The surface this nanobody covered was mostly helical: the N-terminal stretch of its target, a DUF2200 domain-containing protein from Exiguobacterium, plus part of a helix from much later in the chain.

Target sequence: MSYEKVFQMPMQQLYQVYRQKVERKQRTQDELDDVLFWLTGHTQSTLEQAIQTQTVAAFFEHAPDLNERRFLVTGVICGIRVENLTDPHIRNIRILDKLVDELAKGKSLAKILR

Starting nanobody: QVQLQESGGGLVQPGGSLRLSCAASGFTFSSYPMSWVRQAPGEGREWVSYISSDGRSTYYARSVKGRFTIARDNVKNTLYLLMDSLKSDDTAVYYCARENLEDLYSDLSTHWGQGTQVTVSS

The predicted pose of the binder on its target:
Amino acid sequence: MSYEKVFQMPMQQLYQVYRQKVERKQRTQDELDDVLFWLTGHTQSTLEQAIQTQTVAAFFEHAPDLNERRFLVTGVICGIRVENLTDPHIRNIRILDKLVDELAKGKSLAKILR
Amino acid sequence: QVQLQESGGGLVQPGGSLRLSCAASGFTFSSYPMSWVRQAPGEGREWVSYISSDGRSTYYARSVKGRFTIARDNVKNTLYLLMDSLKSDDTAVYYCARENLEDLYSDLSTHWGQGTQVTVSS
């Protein structure tokens, strides 16, 4: 149920939440975009268009090239161990959640982008 | 301290309409996004609709899109759900909830109202 709320959310809203989270920790919008480029295969222009027009669900469904190395993302977010999630849609959004959390906690991009 | 009180539920025929209200107090209402959530007998809670703190962004579960409208009045500290074209599947207790965007997945919102019963029956 809570996942439908997130999946039906405009991607623009989720992006702003993430942007505020990382910027409060002295990370930059450019670094957030680098995570999204790595995860989804977007370029800057295609990312901007997708954020402006898509729901969160559509953002993952229409990603140009979801990075196969995303499955190297492991660990706990909000009490959930990411690698144990079986629904691929839920796992994808929790992978992004984990990457953004790592950025906010000061991890270097070299380690974040597996 | 945070209080949410739902009202406006009742018995209605299929195809009918209802307007639910949620009176909010004990916090700065205009600073928080809000949702409606419902629970049918024997079911888990189902998210219904979301509205941003300034009211400019709204979105809906697929089961209610096109039939329900969420609105807020930040002067009166009141959240609304306008329900049209009601179906028997809409029968549930409806709750308003204060959103926490820092944890979008949490059902640990500490602040739910008591709920208002909506029954759609011929």
């Amino acid at each position: 149920m809570s996942y439908e709320k997130v999946f039906q959310m405009p991607m623009q809203q989720l992006y702003q939440v993430y942007r505020q989270k990382v910027e409060r920790k002295q990370r930059t919008q450019d670094e957030l975009d680098d995570v999204l480029f790595w995860l989804t295969g977007h370029t800057q222009s295609t990312l901007e268009q997708a954020i402006q027009t898509q729901t969160v669900a559509a953002f993952f469904e229409h990603a140009p090239d979801l990075n196969e190395r995303r499955f190297l993302v492991t660990g706990v977010i909000c009490g959930i161990r990411v690698e144990n999630l079986t629904d691929p849609h839920i796992r994808n959004i929790r992978i992004l959640d984990k990457l953004v959390d790592e950025l906010a906690k000061g991890k270097s991009l070299a380690k974040i982008l597996r | 301290q945070v209080q949410l009180q739902e009202s406006g539920g009742g018995l209605v025929q299929p195809g009918g309409s209802l307007r639910l209200s949620c009176a909010a107090s004990g916090f700065t209402f205009s600073s928080y996004p809000m949702s409606w959530v419902r629970q049918a007998p024997g079911e888990g809670r189902e998210w219904v609709s979301y509205i941003s703190s300034d009211g400019r962004s709204t979105y809906y579960a697929r089961s209610v899109k096109g039939r329900f409208t969420i609105a807020r009045d930040n002067v009166k500290n009141t959240l609304y759900l306008l329900m049209d074209s009601l179906k028997s599947d809409d029968t549930a207790v409806y709750y308003c909830a204060r959103e926490n965007l820092e944890d979008l997945y949490s059902d640990l919102s500490t602040h739910w109202g008591q709920g208002t019963q909506v029954t759609v029956s011929s």

Each design was made from the incumbent, the best variant so far, and compared with it. Every structure and outcome here came from computer prediction, with nothing measured at the bench. Residues are numbered sequentially along each chain, not by an antibody scheme.

## Design 1: Leu104 to Pro

Changing Leu104 to Pro, in the binder's CDR3 loop, gave a design that ranked better than the start and became the incumbent. Leucine had rested against target Met9 and made a backbone hydrogen bond to target Lys5. Proline lost that bond but touched both Met9 and Leu14, and this wider nonpolar contact may explain the gain.

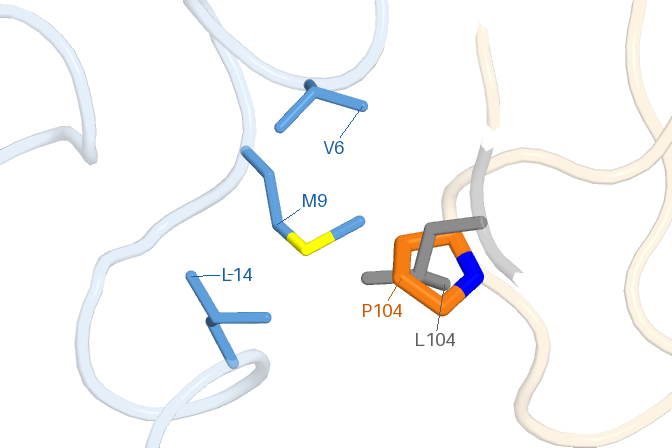
Leu104 to Pro beside target Val6, Met9 and Leu14, with the old side chain gray, the new one orange and target residues blue. Dashes in these pictures mark polar contacts in a single prediction; the text goes by what most predictions agree on, which may be fewer bonds.

## Design 2: Pro33 to Asp, Pro104 to Ile

Pro33 to Asp in CDR1, combined with Pro104 to Ile, ranked far worse. No reliable complex was predicted. Pro33 had made no steady target contact, while Pro104 had lain against target Met9 and Leu14. A new charge or altered loop shapes could be responsible, but neither replacement was tried alone.

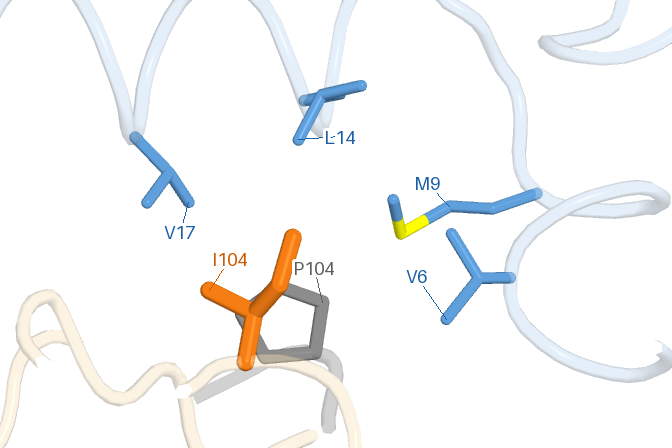
Pro104 to Ile near target Val6, Met9, Leu14 and Val17.

## Design 3: Glu99 to Asp

Glu99 to Asp, in CDR3, outperformed the incumbent in silico and was carried forward. Both acids formed a salt bridge with target Lys5, and binder Leu101 now also met target Gln13. Aspartate is one carbon shorter, so it may have held the same charge pair in a geometry that suited the loop better.

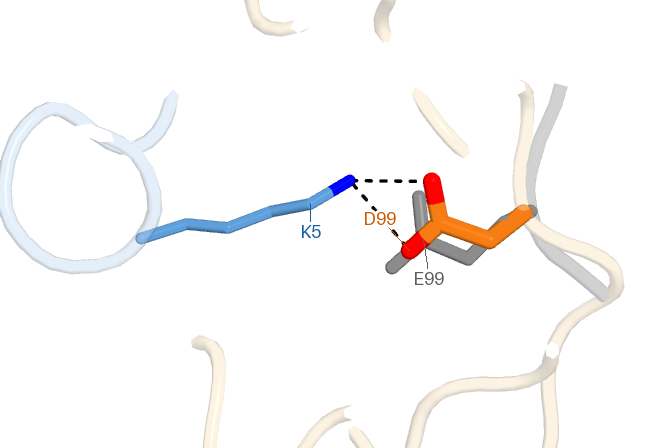
Glu99 to Asp beside target Lys5.

## Design 4: Asp99 to Ile

With Asp99 to Ile, the nanobody was expected to be a far weaker binder. Isoleucine has no charge to offer target Lys5, and the prediction no longer settled on a binding position, probably because the salt bridge was gone.

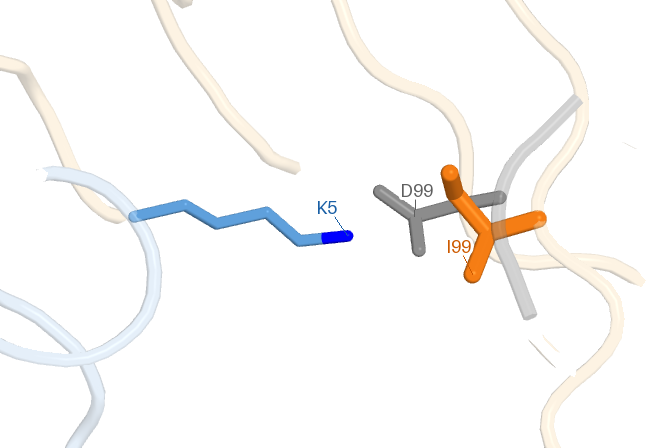
Asp99 to Ile, overlaid on the incumbent's pose, with target Lys5.

## Design 5: Tyr59 to Glu

Tyr59 to Glu, in CDR2, underperformed by a wide margin in silico. The tyrosine had spread across target Lys5, Gln8, Met9 and Pro10, and the variant could not be placed with confidence. Even with a lysine nearby, a flexible acid was apparently a poor substitute for a broad ring.

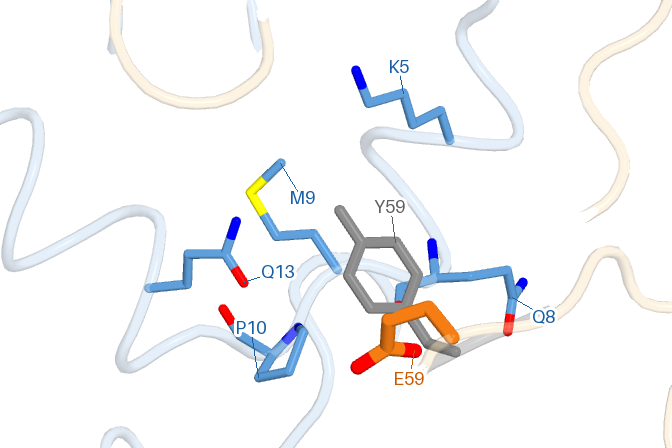
Tyr59 to Glu on the incumbent's pose, by target Lys5, Gln8, Met9 and Pro10.

## Design 6: Tyr59 to His

The replacement Tyr59 to His also ranked far worse, leaving the binding mode uncertain. Histidine keeps an aromatic ring, but a smaller and more polar one. The target patch from Lys5 to Pro10 seemed to need more than aromaticity alone.

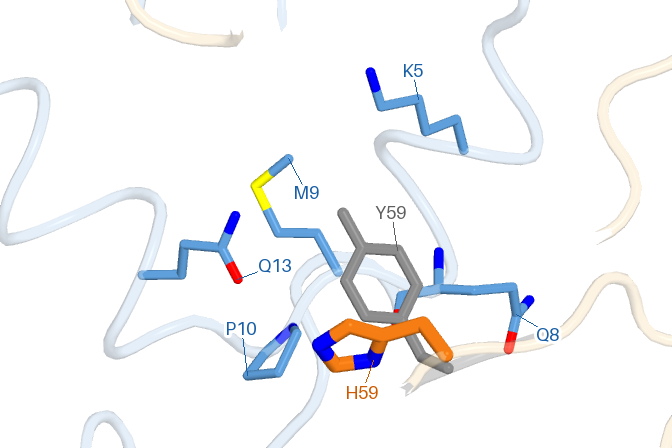
Tyr59 to His on the incumbent's pose, by target Lys5, Gln8, Met9 and Pro10.

## Design 7: Leu101 to Met

Leu101 to Met, in CDR3, ranked about level with the incumbent and was not kept. Leucine had leaned on target Gln13, whereas methionine only grazed Gln13 and Val17. Close packing at this position appeared to matter little.

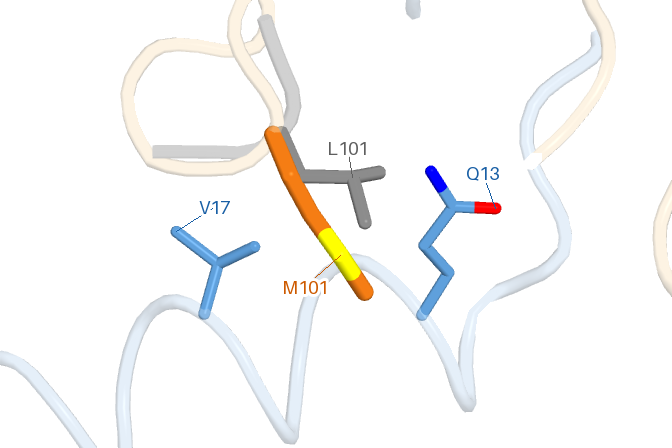
Leu101 to Met near target Gln13 and Val17.

## Design 8: Leu101 to Pro, Pro104 to Leu

Together, Leu101 to Pro and Pro104 to Leu were expected to make a stronger binder, and both passed into the new incumbent. Pro101 only brushed target Gln13 and Val17, the restored Leu104 kept contact with Met9 and Leu14, and binder Asp103 gained a backbone hydrogen bond to target Lys5. Proline restricts the backbone, so moving it may have reshaped CDR3 favorably, though neither replacement can be credited alone.

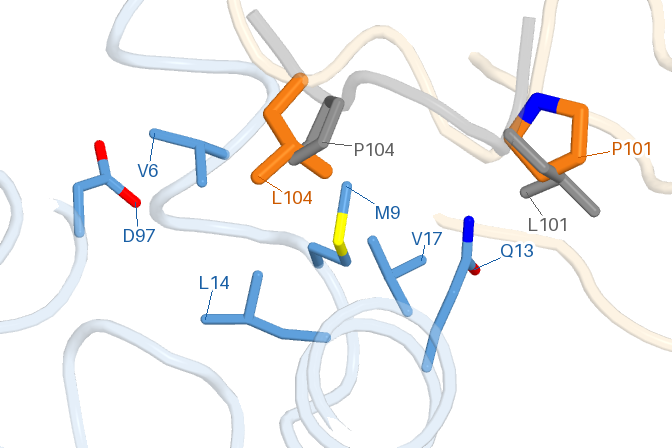
Pro104 to Leu and Leu101 to Pro, with target Met9, Gln13, Leu14 and Val17.

## Design 9: Asp99 to Leu

Asp99 to Leu ranked far below the new incumbent. It removed the charge that paired with target Lys5, and no convincing complex emerged. Two differently branched nonpolar residues had now fared alike here, which points to the missing acid more than to shape.

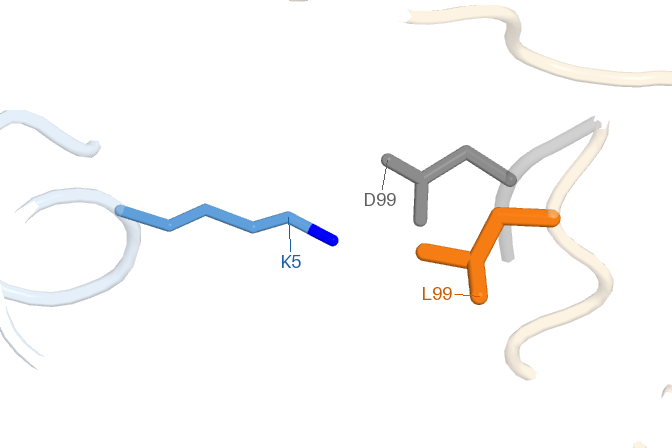
Asp99 to Leu, overlaid on the incumbent's pose, with target Lys5.

## Design 10: Tyr59 to Val, Asp103 to Tyr

Pairing Tyr59 to Val with Asp103 to Tyr gave a design that underperformed heavily in silico. Valine still reached target Gln8 and Met9 but lost Lys5 and Pro10. Tyr103 gave up the backbone bond to Lys5, instead hydrogen bonding to target Lys21 and Asp101 and touching Cys78.

Other contacts shifted too: binder Tyr50 met target Met9, while framework residues Trp47 and Arg62 came off target Gln8. The new contacts evidently did not compensate. Losing the ring at 59 is a plausible cause, although Tyr103 may have contributed.

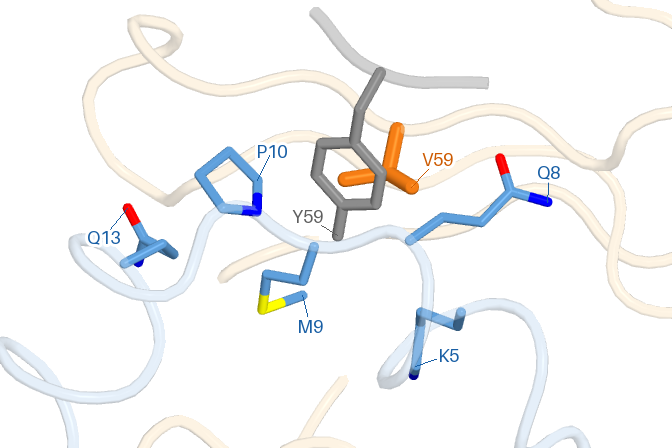
Tyr59 to Val beside target Lys5, Gln8, Met9 and Pro10.

## Design 11: Glu102 to Phe

Glu102 to Phe, in CDR3, left the ranking essentially unchanged, so the incumbent stayed. A salt bridge to target Arg24 gave way to ring contacts with Val17 and Gln20, and binder Leu104 also reached Val17. The added packing may have roughly repaid the lost charge pair.

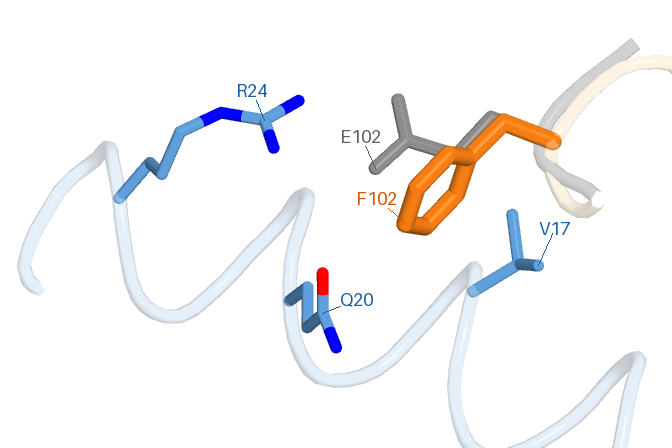
Glu102 to Phe near target Val17, Gln20 and Arg24.

## Design 12: Leu104 to Ile, Tyr105 to Ile

The design carrying Leu104 to Ile and Tyr105 to Ile ranked worse. Ile104 kept target Met9 and Leu14 and added Val17. Tyr105 had lain against target Met1, Tyr3, Val6 and Arg94 and hydrogen bonded to Asp97; Ile105 touched Val6, Ile93, Arg94 and Asp97 without that bond.

Nearby, binder Glu102 lost its bridge to target Arg24, and binder Asp103 traded its Lys5 bond for a salt bridge with target Arg94. The lost polar contacts may explain the decline, but the two replacements cannot be separated.

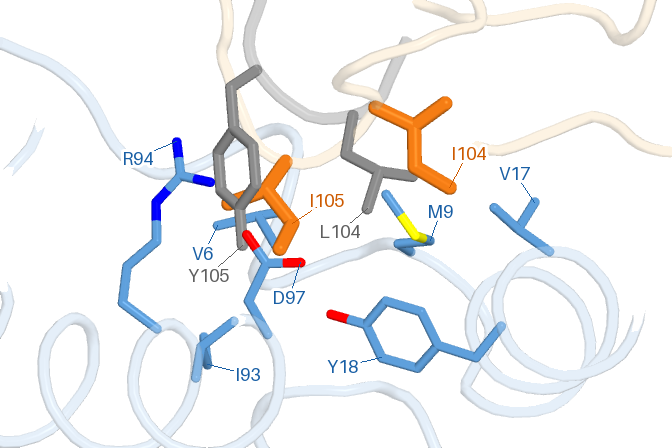
Tyr105 to Ile and Leu104 to Ile, with target Val6, Met9, Val17, Ile93, Arg94 and Asp97.

## Design 13: Tyr105 to Lys

A much weaker binder was expected from Tyr105 to Lys, which had no dependable placement on the target. Lysine could in principle pair with target Asp97, but it lacks the ring that met Tyr3 and Val6, and its charge may have been unwelcome beside Arg94.

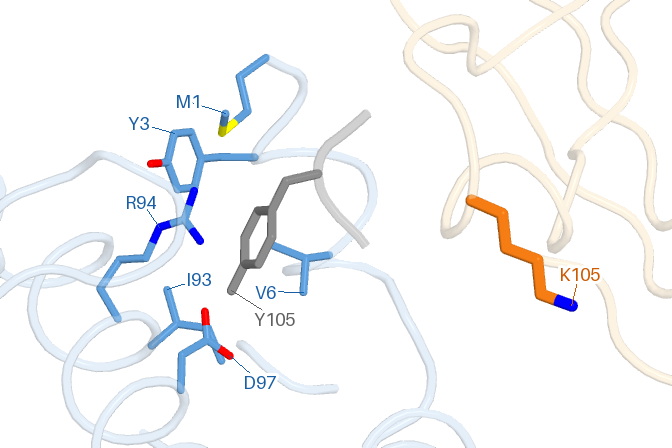
Tyr105 to Lys on the incumbent's pose, among target Met1, Tyr3, Val6, Arg94 and Asp97.

## Design 14: Tyr59 to Leu, Asp107 to Trp

Tyr59 to Leu plus Asp107 to Trp ranked far worse, with no trustworthy complex. The pair removed the ring covering target Lys5, Gln8, Met9 and Pro10, along with a CDR3 acid that had hydrogen bonded to the backbone of target Met1. Either loss might have been enough.

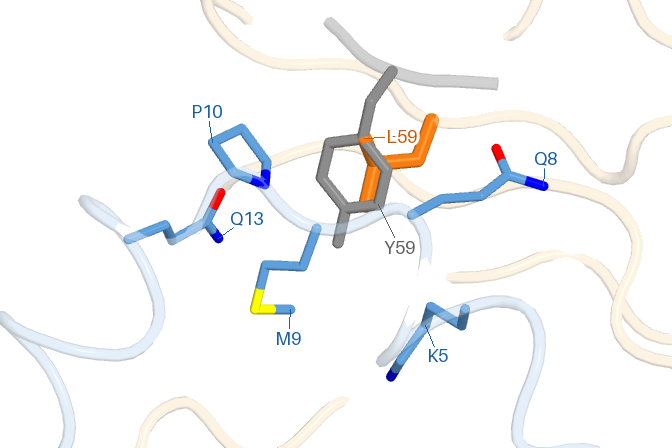
Tyr59 to Leu beside target Lys5, Gln8, Met9 and Pro10.

## Design 15: Leu104 to Ser

In silico, Leu104 to Ser underperformed sharply, and the binder's position became uncertain. Small, polar serine is poorly suited to covering target Met9 and Leu14. Leucine and proline had both served here, which suggests that nonpolar contact was the requirement.

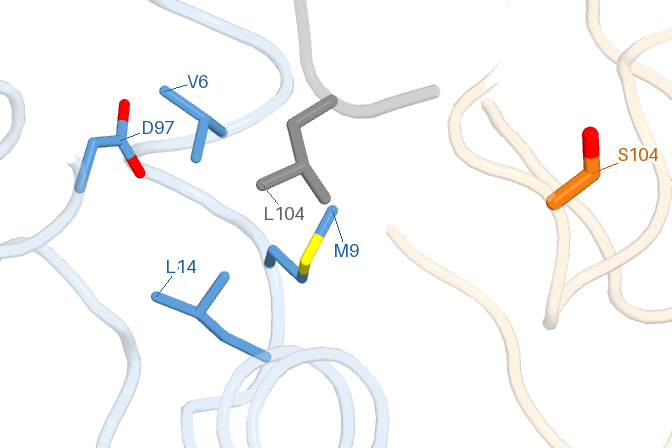
Leu104 to Ser on the incumbent's pose, near target Val6, Met9 and Leu14.

## Design 16: Pro101 to Ala, Asp107 to Leu

Combining Pro101 to Ala with Asp107 to Leu was expected to weaken binding greatly, and no clear binding mode was found. Pro101 had only skimmed the target, but alanine may have loosened the loop. Leucine's side chain, meanwhile, cannot hydrogen bond to the backbone of target Met1. Which mattered more remained open.

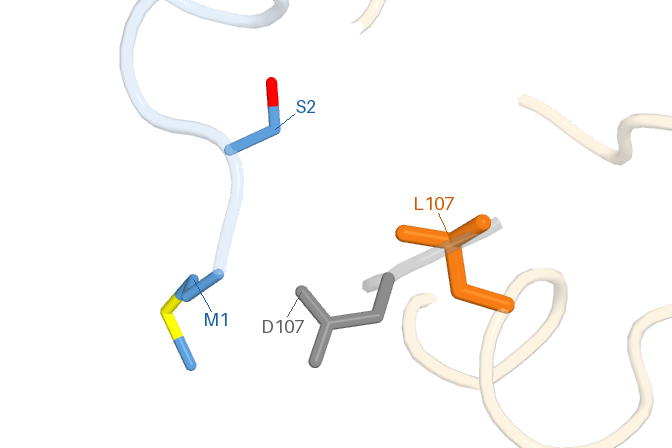
Asp107 to Leu on the incumbent's pose, by target Met1 and Ser2.

## Design 17: Tyr50 to Asn, Pro101 to Ala

With Tyr50 to Asn in CDR2 and Pro101 to Ala, the design ranked far worse and yielded no reliable complex. Tyr50 had pressed against target Lys5, which the smaller asparagine would probably cover less well. Ala101 was also present in the previous design, however, so the lost proline could equally be the cause.

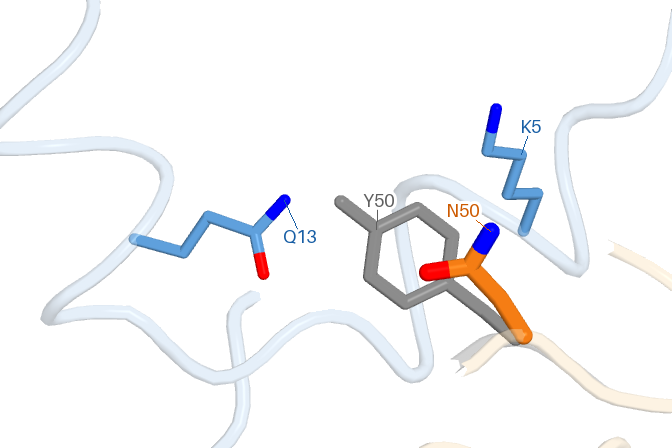
Tyr50 to Asn on the incumbent's pose, near target Lys5 and Gln13.

## What the target wants

Design 8 was the best overall and ranked far better than the start. It differed only by Glu99 to Asp and Leu101 to Pro, since position 104 had returned to leucine.

Final sequence: QVQLQESGGGLVQPGGSLRLSCAASGFTFSSYPMSWVRQAPGEGREWVSYISSDGRSTYYARSVKGRFTIARDNVKNTLYLLMDSLKSDDTAVYYCARDNPEDLYSDLSTHWGQGTQVTVSS

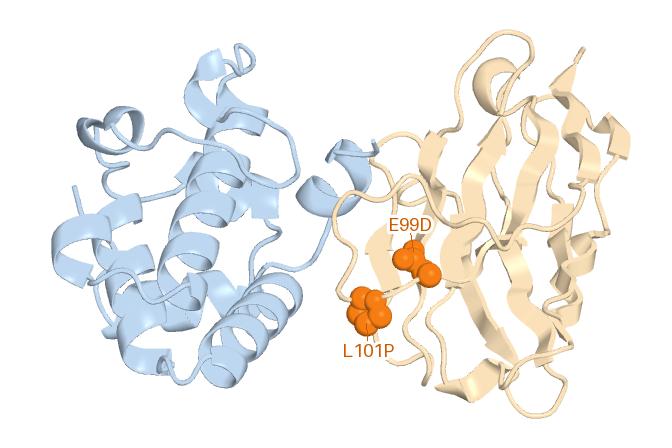
The final complex, with the target pale blue, the binder pale orange and side chains that differ from the start as orange spheres.

The predictions favored a binder that surrounds target Lys5, with a short acid at 99, a backbone hydrogen bond from Asp103, and the rings of Trp47, Tyr50 and Tyr59. They also favored a nonpolar residue at 104 against target Met9 and Leu14, and tyrosine at 105, which combines packing with a hydrogen bond to target Asp97. Pro101 and Asp107 looked worth keeping, though that evidence came only from paired replacements. Position 102 accepted either an acid or an aromatic ring.

The replacements to avoid, by these predictions, were nonpolar residues at 99, anything tried in place of Tyr59, a small polar residue at 104, and lysine at 105.